Biochemist: The target is the DNA-binding domain of a 6-O-methylguanine DNA methyltransferase from Planctomycetota, with the sequence: MLTEFQLKMENAVLGLRPGEVVSFGDIAAAAGRPAAARAAGRMLSQSMDTLPWWRVVYSDGQLPPCNPSVQAERLAEEGVQLAAFRVVRSPLGRFKK

The starting antibody Fv is: VH: QVQLQESGPGLVKPSETLSLTCTVSGFSVSDSFLHWVRQAPGKGLEWLGVIYPGMPPDYNTPFTSRLTISVDTSKNQFSLKLSSVTAADTAVYYCARLDKLGLAHWGQGTLVTVSS VL: EIVLTQSPDFQSVTPKEKVTITCRASQSVGDALHWYQQKPDQSPKLLIKHATTLLSGIPSRFSGSGSGTDFTLTINSLEAEDAATYYCQQSQNSPRTFGQGTKLEIK

Predicted starting complex, target first:
Amino acid sequence: MLTEFQLKMENAVLGLRPGEVVSFGDIAAAAGRPAAARAAGRMLSQSMDTLPWWRVVYSDGQLPPCNPSVQAERLAEEGVQLAAFRVVRSPLGRFKK
Amino acid sequence: QVQLQESGPGLVKPSETLSLTCTVSGFSVSDSFLHWVRQAPGKGLEWLGVIYPGMPPDYNTPFTSRLTISVDTSKNQFSLKLSSVTAADTAVYYCARLDKLGLAHWGQGTLVTVSS
Amino acid sequence: EIVLTQSPDFQSVTPKEKVTITCRASQSVGDALHWYQQKPDQSPKLLIKHATTLLSGIPSRFSGSGSGTDFTLTINSLEAEDAATYYCQQSQNSPRTFGQGTKLEIK
């Protein structure tokens, strides 16, 4: 059974579009708990087959250390620009511009 | 126009190192995901690994001790080295590039035969 | 490692018929499943990415469906030029893996 907070985080991630990249803190804030970025990370690690998990990164653009080559390739297919393990620019979201 | 071309020796002796180069044009290796895939004669496709410059390469598990994928940005090339080869390593080797279209750009492939 | 099992391994088909090829993953790959066509002595050609997205220049008789563990490639009206081996490939997890292939021949 998911809490209201967990459901709101899932819905926030489900709403991300191709090329829209946000942080774990952004997801937690959208669900009403801006300080709960770690909870967003745990939720995504448990839901990788149902949520667009690759669209969520650290606030400075760094990819999480768990298999970043997979995430980086998925992001590159959506037009996201990367430098090594870091999002530099994305069409939408936190790294737009 | 995007092009990839594999090159290297077509014959390698057992226990030696297989070494291939992929020369590319129409894009820079420095901002690309670059794959190696092989196919033994009459068999299916086998993924070997991927490199993105600035990241450690990601290798298929059976190859982690024998495979090296590297990039030479000054020559716009990337390469494969497979050590301690046996007849089981006889295959057509392909290089490929992933971009917005997916893994859609492949070299023509080069046959490497491991034989005494 | 995610194993992809295609069915059938081989099929002999009359032109104009509908052909379906299935790919089953040993665990969910979401939509990260891609289809390739390979003709003799040629490199693989990407037909469909992310289960359903047809690449530009691929004939509309090709389509893909499915998500999770069960995927289908459909050729709605087979043409002689479609004789080839077809592979599914997943990119959800490392290592990336291919199915064993499905060979189509023309009767």
């Amino acid at each position: 059974m998911l809490t209201e907070f967990q459901l709101k985080m899932e819905n926030a991630v489900l709403g991300l579009r191709p090329g829209e990249v946000v942080s774990f803190g952004d997801i937690a804030a959208a669900a009403g708990r801006p300080a709960a970025a770690r909870a967003a990370g745990r939720m995504l690690s448990q839901s990788m087959d149902t949520l667009p998990w690759w669209r969520v990164v650290y606030s400075d653009g760094q990819l999480p250390p768990c298999n970043p080559s997979v995430q980086a390739e998925r992001l590159a297919e959506e037009g996201v620009q990367l430098a090594a393990f870091r999002v530099v620019r994305s069409p939408l979201g936190r790294f737009k511009k | 126009q995007v092009q990839l071309q594999e090159s290297g020796p077509g014959l390698v002796k057992p226990s030696e190192t297989l070494s291939l180069t992929c020369t590319v044009s129409g894009f820079s290796v420095s901002d690309s995901f670059l794959h190696w895939v092989r196919q033994a004669p009459g068999k299916g496709l086998e993924w070997l690994g991927v490199i993105y410059p600035g990241m450690p390469p990601d290798y298929n598990t059976p190859f982690t001790s024998r495979l090296t994928i590297s990039v030479d940005t000054s020559k716009n090339q990337f390469s494969l080295k497979l050590s301690s080869v046996t007849a089981a390593d006889t295959a057509v080797y392909y290089c490929a590039r992933l971009d917005k279209l997916g893994l859609a750009h492949w070299g023509q492939g080069t046959l490497v035969t491991v034989s005494s | 490692e995610i194993v992809l099992t295609q069915s059938p391994d081989f099929q002999s088909v009359t032109p104009k018929e509908k052909v379906t090829i299935t790919c089953r993953a040993s665990q969910s790959v979401g939509d990260a499943l891609h289809w390739y066509q390979q003709k003799p002595d040629q490199s693989p050609k990407l037909l469909i990415k992310h289960a359903t997205t047809l690449l530009s220049g691929i004939p509309s008789r090709f389509s893909g469906s499915g998500s999770g563990t069960d995927f289908t490639l459909t050729i709605n009206s087979l043409e002689a030029e479609d004789a080839a081996t077809y592979y599914c490939q997943q990119s959800q997890n490392s290592p990336r893996t291919f199915g064993q292939g499905t060979k189509l021949e023309i009767k």

Structural biologist: All the structures and outcomes we discuss are computed predictions, so real binding may differ.

Biochemist: Numbering sequentially along each chain, with H: for heavy, L: for light and no prefix for the target, what does L:R96W do?

Structural biologist: L:R96, in CDR-L3, hydrogen-bonds to S69 and forms a salt bridge with E73. The change is predicted to destabilize the complex severely, so the start remains the running best. No reliable binding mode emerges, probably because tryptophan cannot replace the positive charge facing E73.

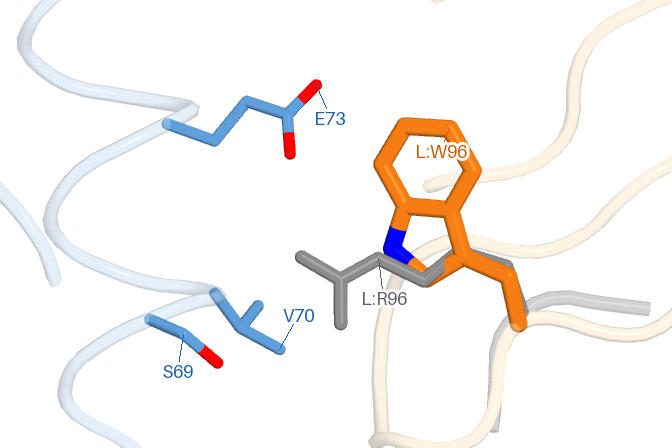
L:R96W is shown near S69, V70 and E73, with the old side chain gray, the new one orange and target residues blue. In every panel, a dashed line is a polar contact in that particular model; the description keeps to bonds found in a majority of the models.

Biochemist: What about H:L98K, H:G102L and L:S94H together?

Structural biologist: In CDR-H3, H:L98 rests against E73 and E77, and H:G102 grazes E77. L:S94, in CDR-L3, just reaches N67 and V70. The trial is predicted to be neutral and is not kept. The lysine forms a salt bridge with E77, the new leucine also contacts E77, and the histidine's backbone bonds to N67. However, H:Y52 loses its hydrogen bond to the L82 backbone, so gains and losses may cancel.

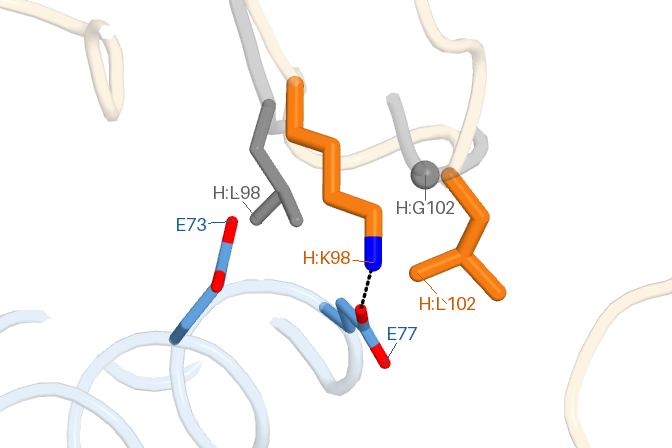
H:L98K and H:G102L appear beside E73 and E77.

Biochemist: How does H:F33W fare?

Structural biologist: H:F33, in CDR-H1, lies against the helical residues A72, E73 and A76. The variant underperforms badly in silico and is dropped. It cannot be placed with confidence, which suggests that the shallow, alanine-lined surface accommodates a phenyl ring better than the larger indole.

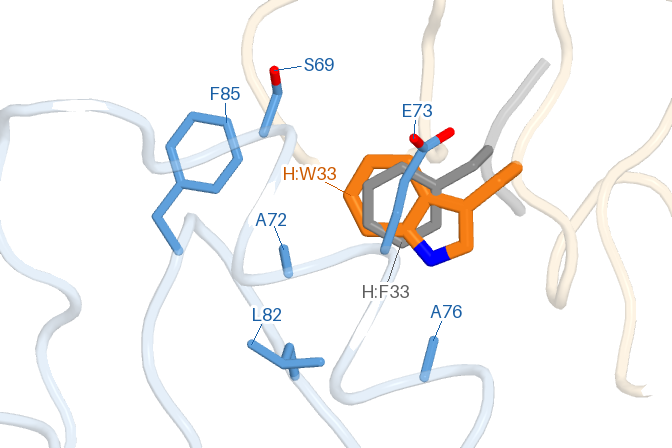
H:F33W is shown with nearby residues including A72, E73 and A76.

Biochemist: And H:L98F with H:G102H?

Structural biologist: Again, H:L98 contacts E73 and E77, while H:G102 skims E77. This pair is predicted to bind more tightly and becomes the running best. The new residues keep the same partners. Elsewhere, the L:S94 backbone bonds to N67 and L:R96 bonds to the S69 backbone, though L:H50 loses its packing against R74. The phenyl ring may fill the space beside the helix better, but this trial does not separate the changes.

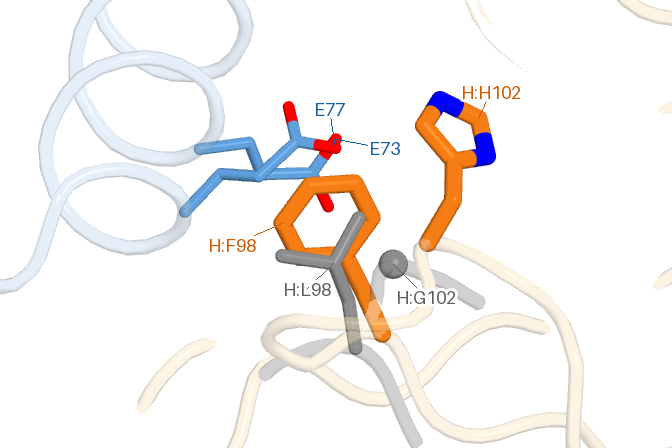
H:L98F and H:G102H are drawn with E73 and E77.

Biochemist: What happens with L:S91D?

Structural biologist: L:S91, in CDR-L3, makes only glancing contact with V70. The change is expected to help and is carried forward. The aspartate sits close to E73, where like charges should repel, so the contacts do not explain the gain.

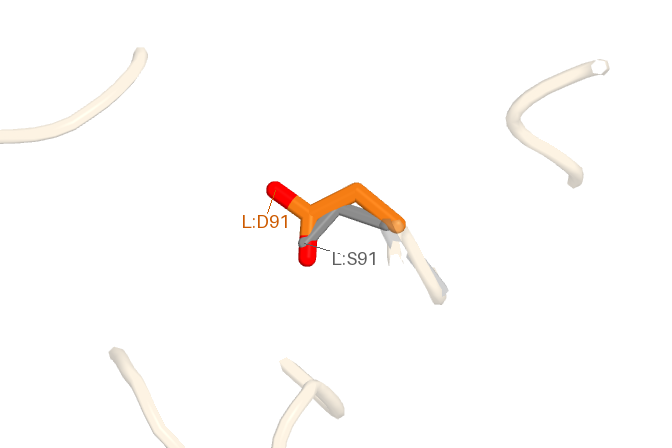
L:S91D is shown with no target residue close enough to be drawn.

Biochemist: How about combining H:L101E, L:S28R and L:N93S?

Structural biologist: H:L101, in CDR-H3, has no consistent target contact. L:S28, in CDR-L1, touches and hydrogen-bonds to the loop residue D49, and L:N93, in CDR-L3, bonds to N67. The combination outperforms the running best in silico and replaces it. The arginine forms a salt bridge with D49, the new serine only brushes N67 and V70, and the glutamate finds no steady partner. The charge pairing looks favorable, but no single change can take the credit.

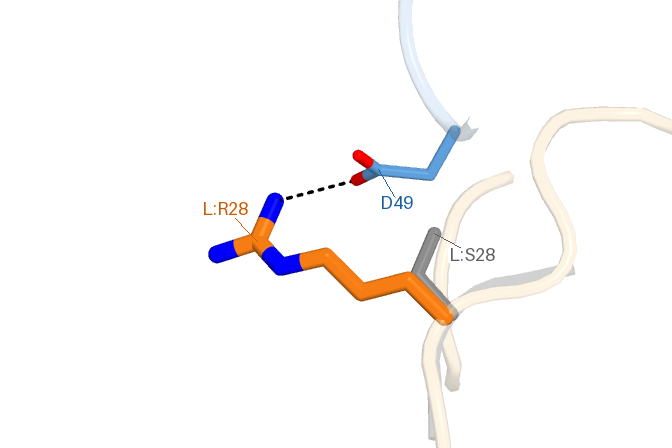
L:S28R appears next to D49.

Biochemist: What comes of L:D91L, L:Q92Y and L:S94N?

Structural biologist: Within CDR-L3, L:D91 lies near E73, L:Q92 hydrogen-bonds to the M48 backbone, and the L:S94 backbone bonds to N67. The set is predicted to be strongly deleterious and is discarded. The leucine grazes V70, the tyrosine leans on M48, and the tyrosine and asparagine backbones bond to N67. Meanwhile H:F98 loses its packing against E73 and E77, so reshaping this loop may disturb how the heavy chain meets the helix.

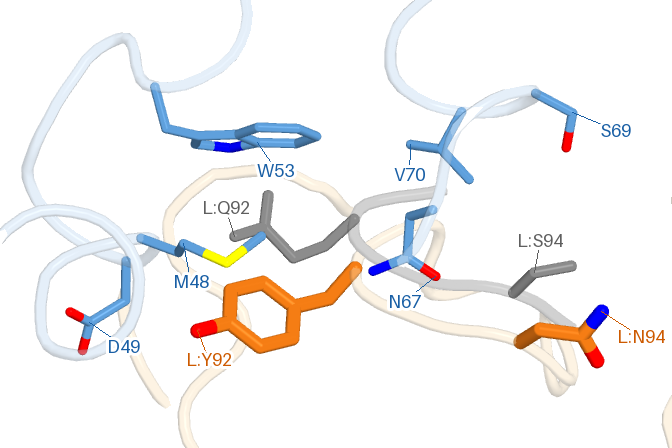
L:Q92Y and L:S94N are shown among residues including M48, D49, N67 and V70.

Biochemist: And H:M55F, H:P56E and H:F98R?

Structural biologist: In CDR-H2, H:M55 contacts S69 and F85, and H:P56 rests on F85. H:F98 lies against E73 and E77. This variant is predicted to bind much more weakly, so the running best stands. The new phenylalanine covers A83, A84 and F85, and the arginine forms salt bridges with E73 and E77. But H:E56 hardly reaches F85, and H:Y52 loses its bond to L82. The added charge pairs apparently cannot make up for a poorer fit.

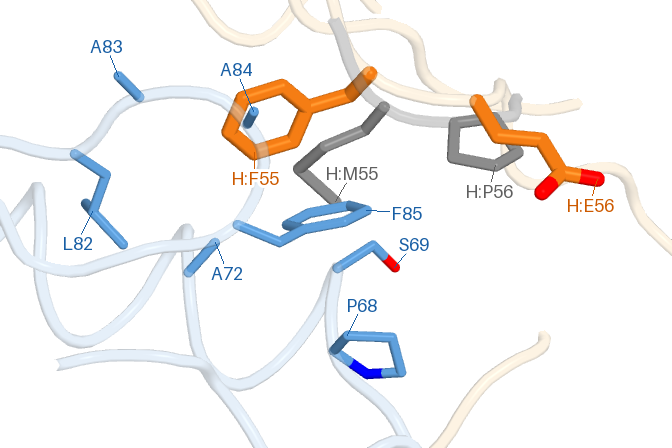
H:M55F and H:P56E are drawn with residues including S69, L82, A83, A84 and F85.

Biochemist: What is predicted for H:Y52W, H:F98T and H:K100V?

Structural biologist: H:Y52, in CDR-H2, bonds to the L82 backbone. In CDR-H3, H:F98 contacts E73 and E77, and H:K100 brushes E77. The changes are expected to hurt greatly and are not kept. There is no dependable pose to inspect, though losing the tyrosine hydroxyl and the ring at H:98 could both contribute.

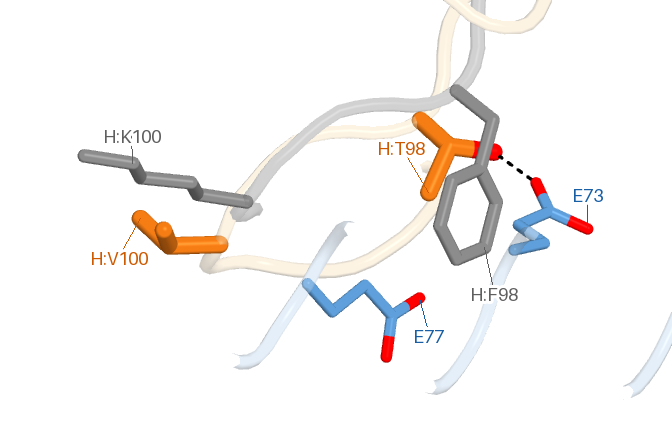
H:F98T and H:K100V appear with E73 and E77.

Biochemist: Where do H:F33S, H:D58T and L:R28K lead?

Structural biologist: H:F33 covers A72, E73 and A76, H:D58 in CDR-H2 hydrogen-bonds to S69, and L:R28 pairs with D49. Together the changes are predicted to destabilize the complex sharply, and they are set aside. No trustworthy arrangement emerges. Lysine preserves the charge at L:28, so the lost ring or the lost carboxylate seems a likelier cause.

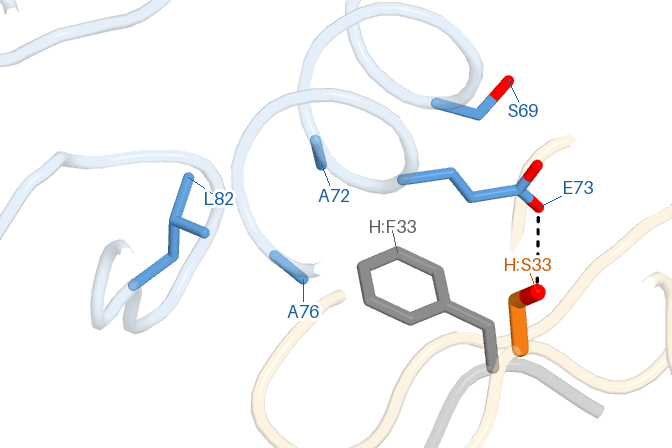
H:F33S is shown beside S69, A72, E73, A76 and L82.

Biochemist: What about H:F33K, L:D31Y and L:H50D?

Structural biologist: The original residues all meet the same helix. H:F33 lies on A72, E73 and A76, L:D31 in CDR-L1 forms a salt bridge with R74, and L:H50 in CDR-L2 hydrogen-bonds to R74 and E77. The variant underperforms in silico and is dropped. It docks differently, with H:K33 reaching E20 and the G15 backbone, L:D50 pairing with R17, and L:Y31 lacking a steady partner. The altered surface probably no longer complements the helix.

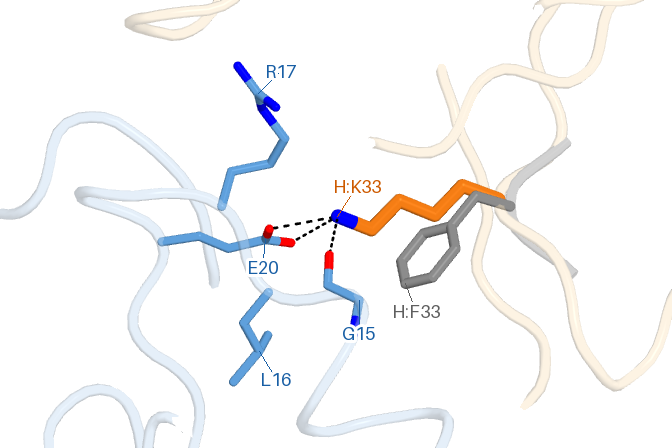
H:F33K is shown near G15, L16, R17 and E20, with the old binder laid onto the new pose.

Biochemist: How do H:Y52E, H:P53V and H:M55F do?

Structural biologist: In CDR-H2, H:Y52 bonds to the L82 backbone, H:P53 skims A84, and H:M55 contacts S69 and F85. Far weaker binding is predicted, leaving the running best unchanged. The variant has no convincing placement. A carboxylate may suit this largely nonpolar patch poorly, and replacing proline could alter the loop's shape.

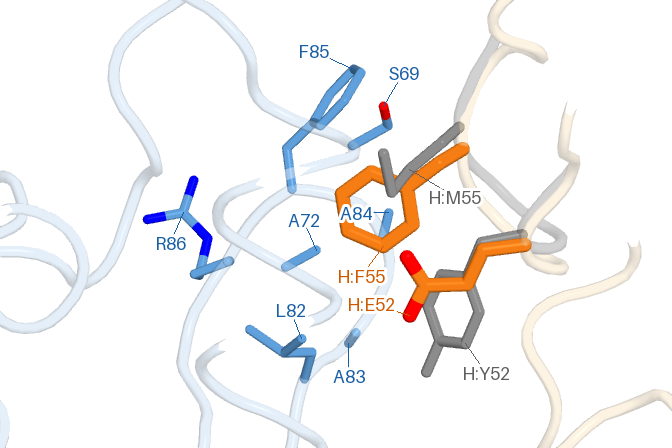
H:M55F and H:Y52E are shown near residues including L82, A84, F85 and R86, with the variant laid onto the earlier design's pose.

Biochemist: What does L:K49R do?

Structural biologist: L:K49 is a framework residue that forms a salt bridge with E77. The change is predicted to be neutral and is not adopted. Arginine only grazes E77, and H:M55 loses contact with S69, suggesting that neither original interaction is critical.

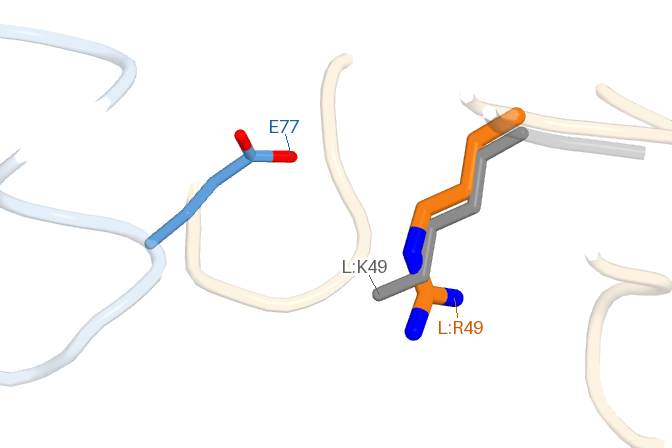
L:K49R is drawn beside E77.

Biochemist: And H:M55S?

Structural biologist: H:M55 rests against S69 and F85. Serine is predicted to stabilize the complex, giving a new running best. It nestles against A84 and F85 and hydrogen-bonds to the F85 backbone, while H:Y52 gains contact with F85. A small polar side chain probably satisfies the loop's exposed backbone while leaving room for the tyrosine.

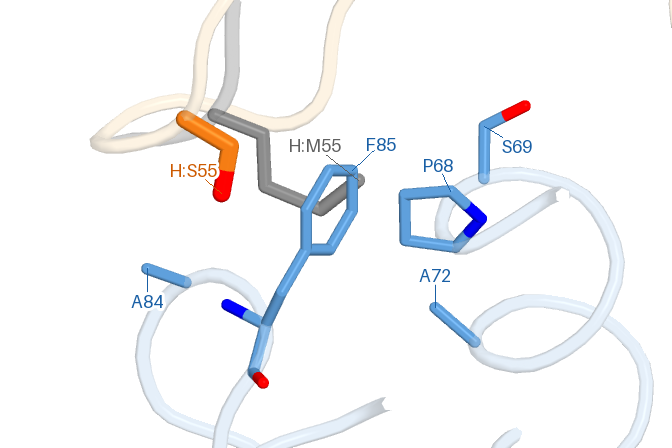
H:M55S appears with P68, S69, A72, A84 and F85.

Biochemist: What happens with H:H102G and L:R28S, which restore starting residues?

Structural biologist: H:H102 brushes E77, and L:R28 forms a salt bridge with D49. The variant performs about the same in silico, so the running best stays. Glycine still skims E77, and serine hydrogen-bonds to D49. Unless the reversions offset each other, the earlier gains probably owe more to H:L98F and to H:L101E or L:N93S.

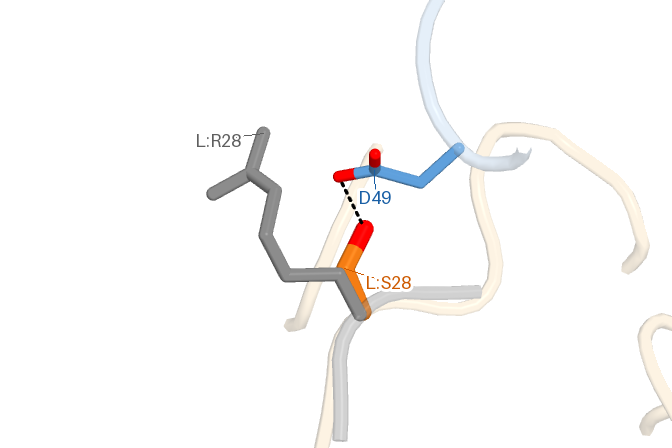
L:R28S is shown next to D49.

Biochemist: How does H:D99N fare?

Structural biologist: H:D99, in CDR-H3, has only marginal contact with E77. The change is expected neither to help nor to hurt, and is not kept. Asparagine is just as peripheral, so the charge here seems to matter little.

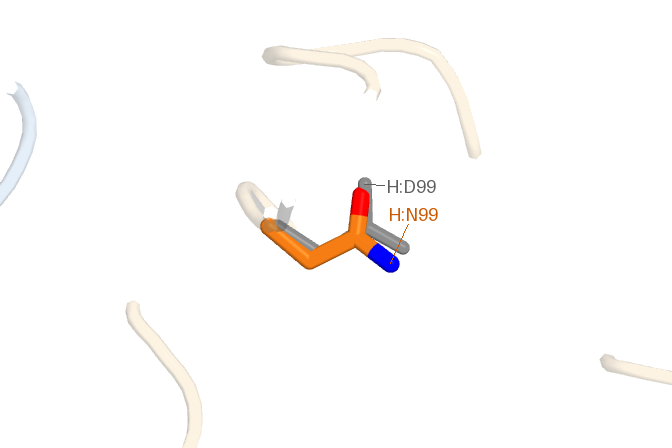
H:D99N is shown with no target residue near enough to be drawn.

Biochemist: Which design is best overall?

Structural biologist: The one carrying H:M55S, H:L98F, H:L101E, H:G102H, L:S28R, L:S91D and L:N93S. It far outperforms the start in silico, and its interface is confidently predicted. Its sequence is: VH: QVQLQESGPGLVKPSETLSLTCTVSGFSVSDSFLHWVRQAPGKGLEWLGVIYPGSPPDYNTPFTSRLTISVDTSKNQFSLKLSSVTAADTAVYYCARFDKEHLAHWGQGTLVTVSS VL: EIVLTQSPDFQSVTPKEKVTITCRASQRVGDALHWYQQKPDQSPKLLIKHATTLLSGIPSRFSGSGSGTDFTLTINSLEAEDAATYYCQQDQSSPRTFGQGTKLEIK

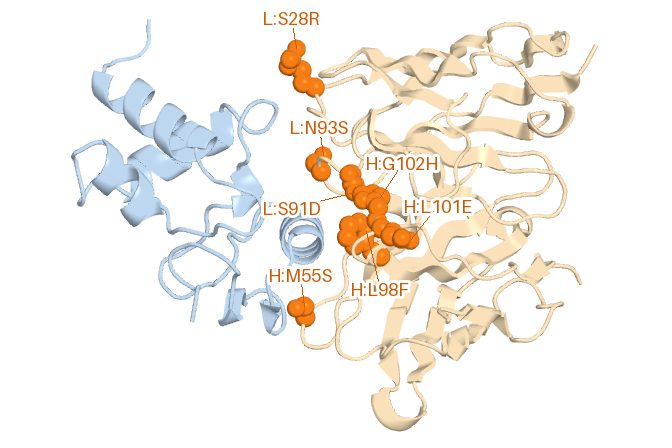
The whole final complex is shown with the target pale blue, the binder pale orange and side chains that differ from the start as orange spheres.

Biochemist: What does this target want from a binder?

Structural biologist: The predictions favor a grip on the helix running from S69 to E77. That means phenyl rings at H:33 and probably H:98, with arginine at L:96 pairing with E73. Polar partners surround them: H:H35 for E73, H:D58 for S69, L:D31 for R74, and L:H50 for R74 and E77.

On the flanks, they favor hydrogen bonds involving backbone, with H:Y52 reaching L82, a small serine at H:55 reaching F85, and L:Q92 and L:S94 reaching M48 and N67. Aspartate is preferred at L:91 for unclear reasons, while L:28, L:49, H:99 and H:102 tolerate some variation.

They argue against tryptophan at H:33 or L:96, and against replacing several core contacts at once. Extra salt bridges are no guarantee of tighter predicted binding, especially when the bond from H:Y52 to L82 is lost along the way.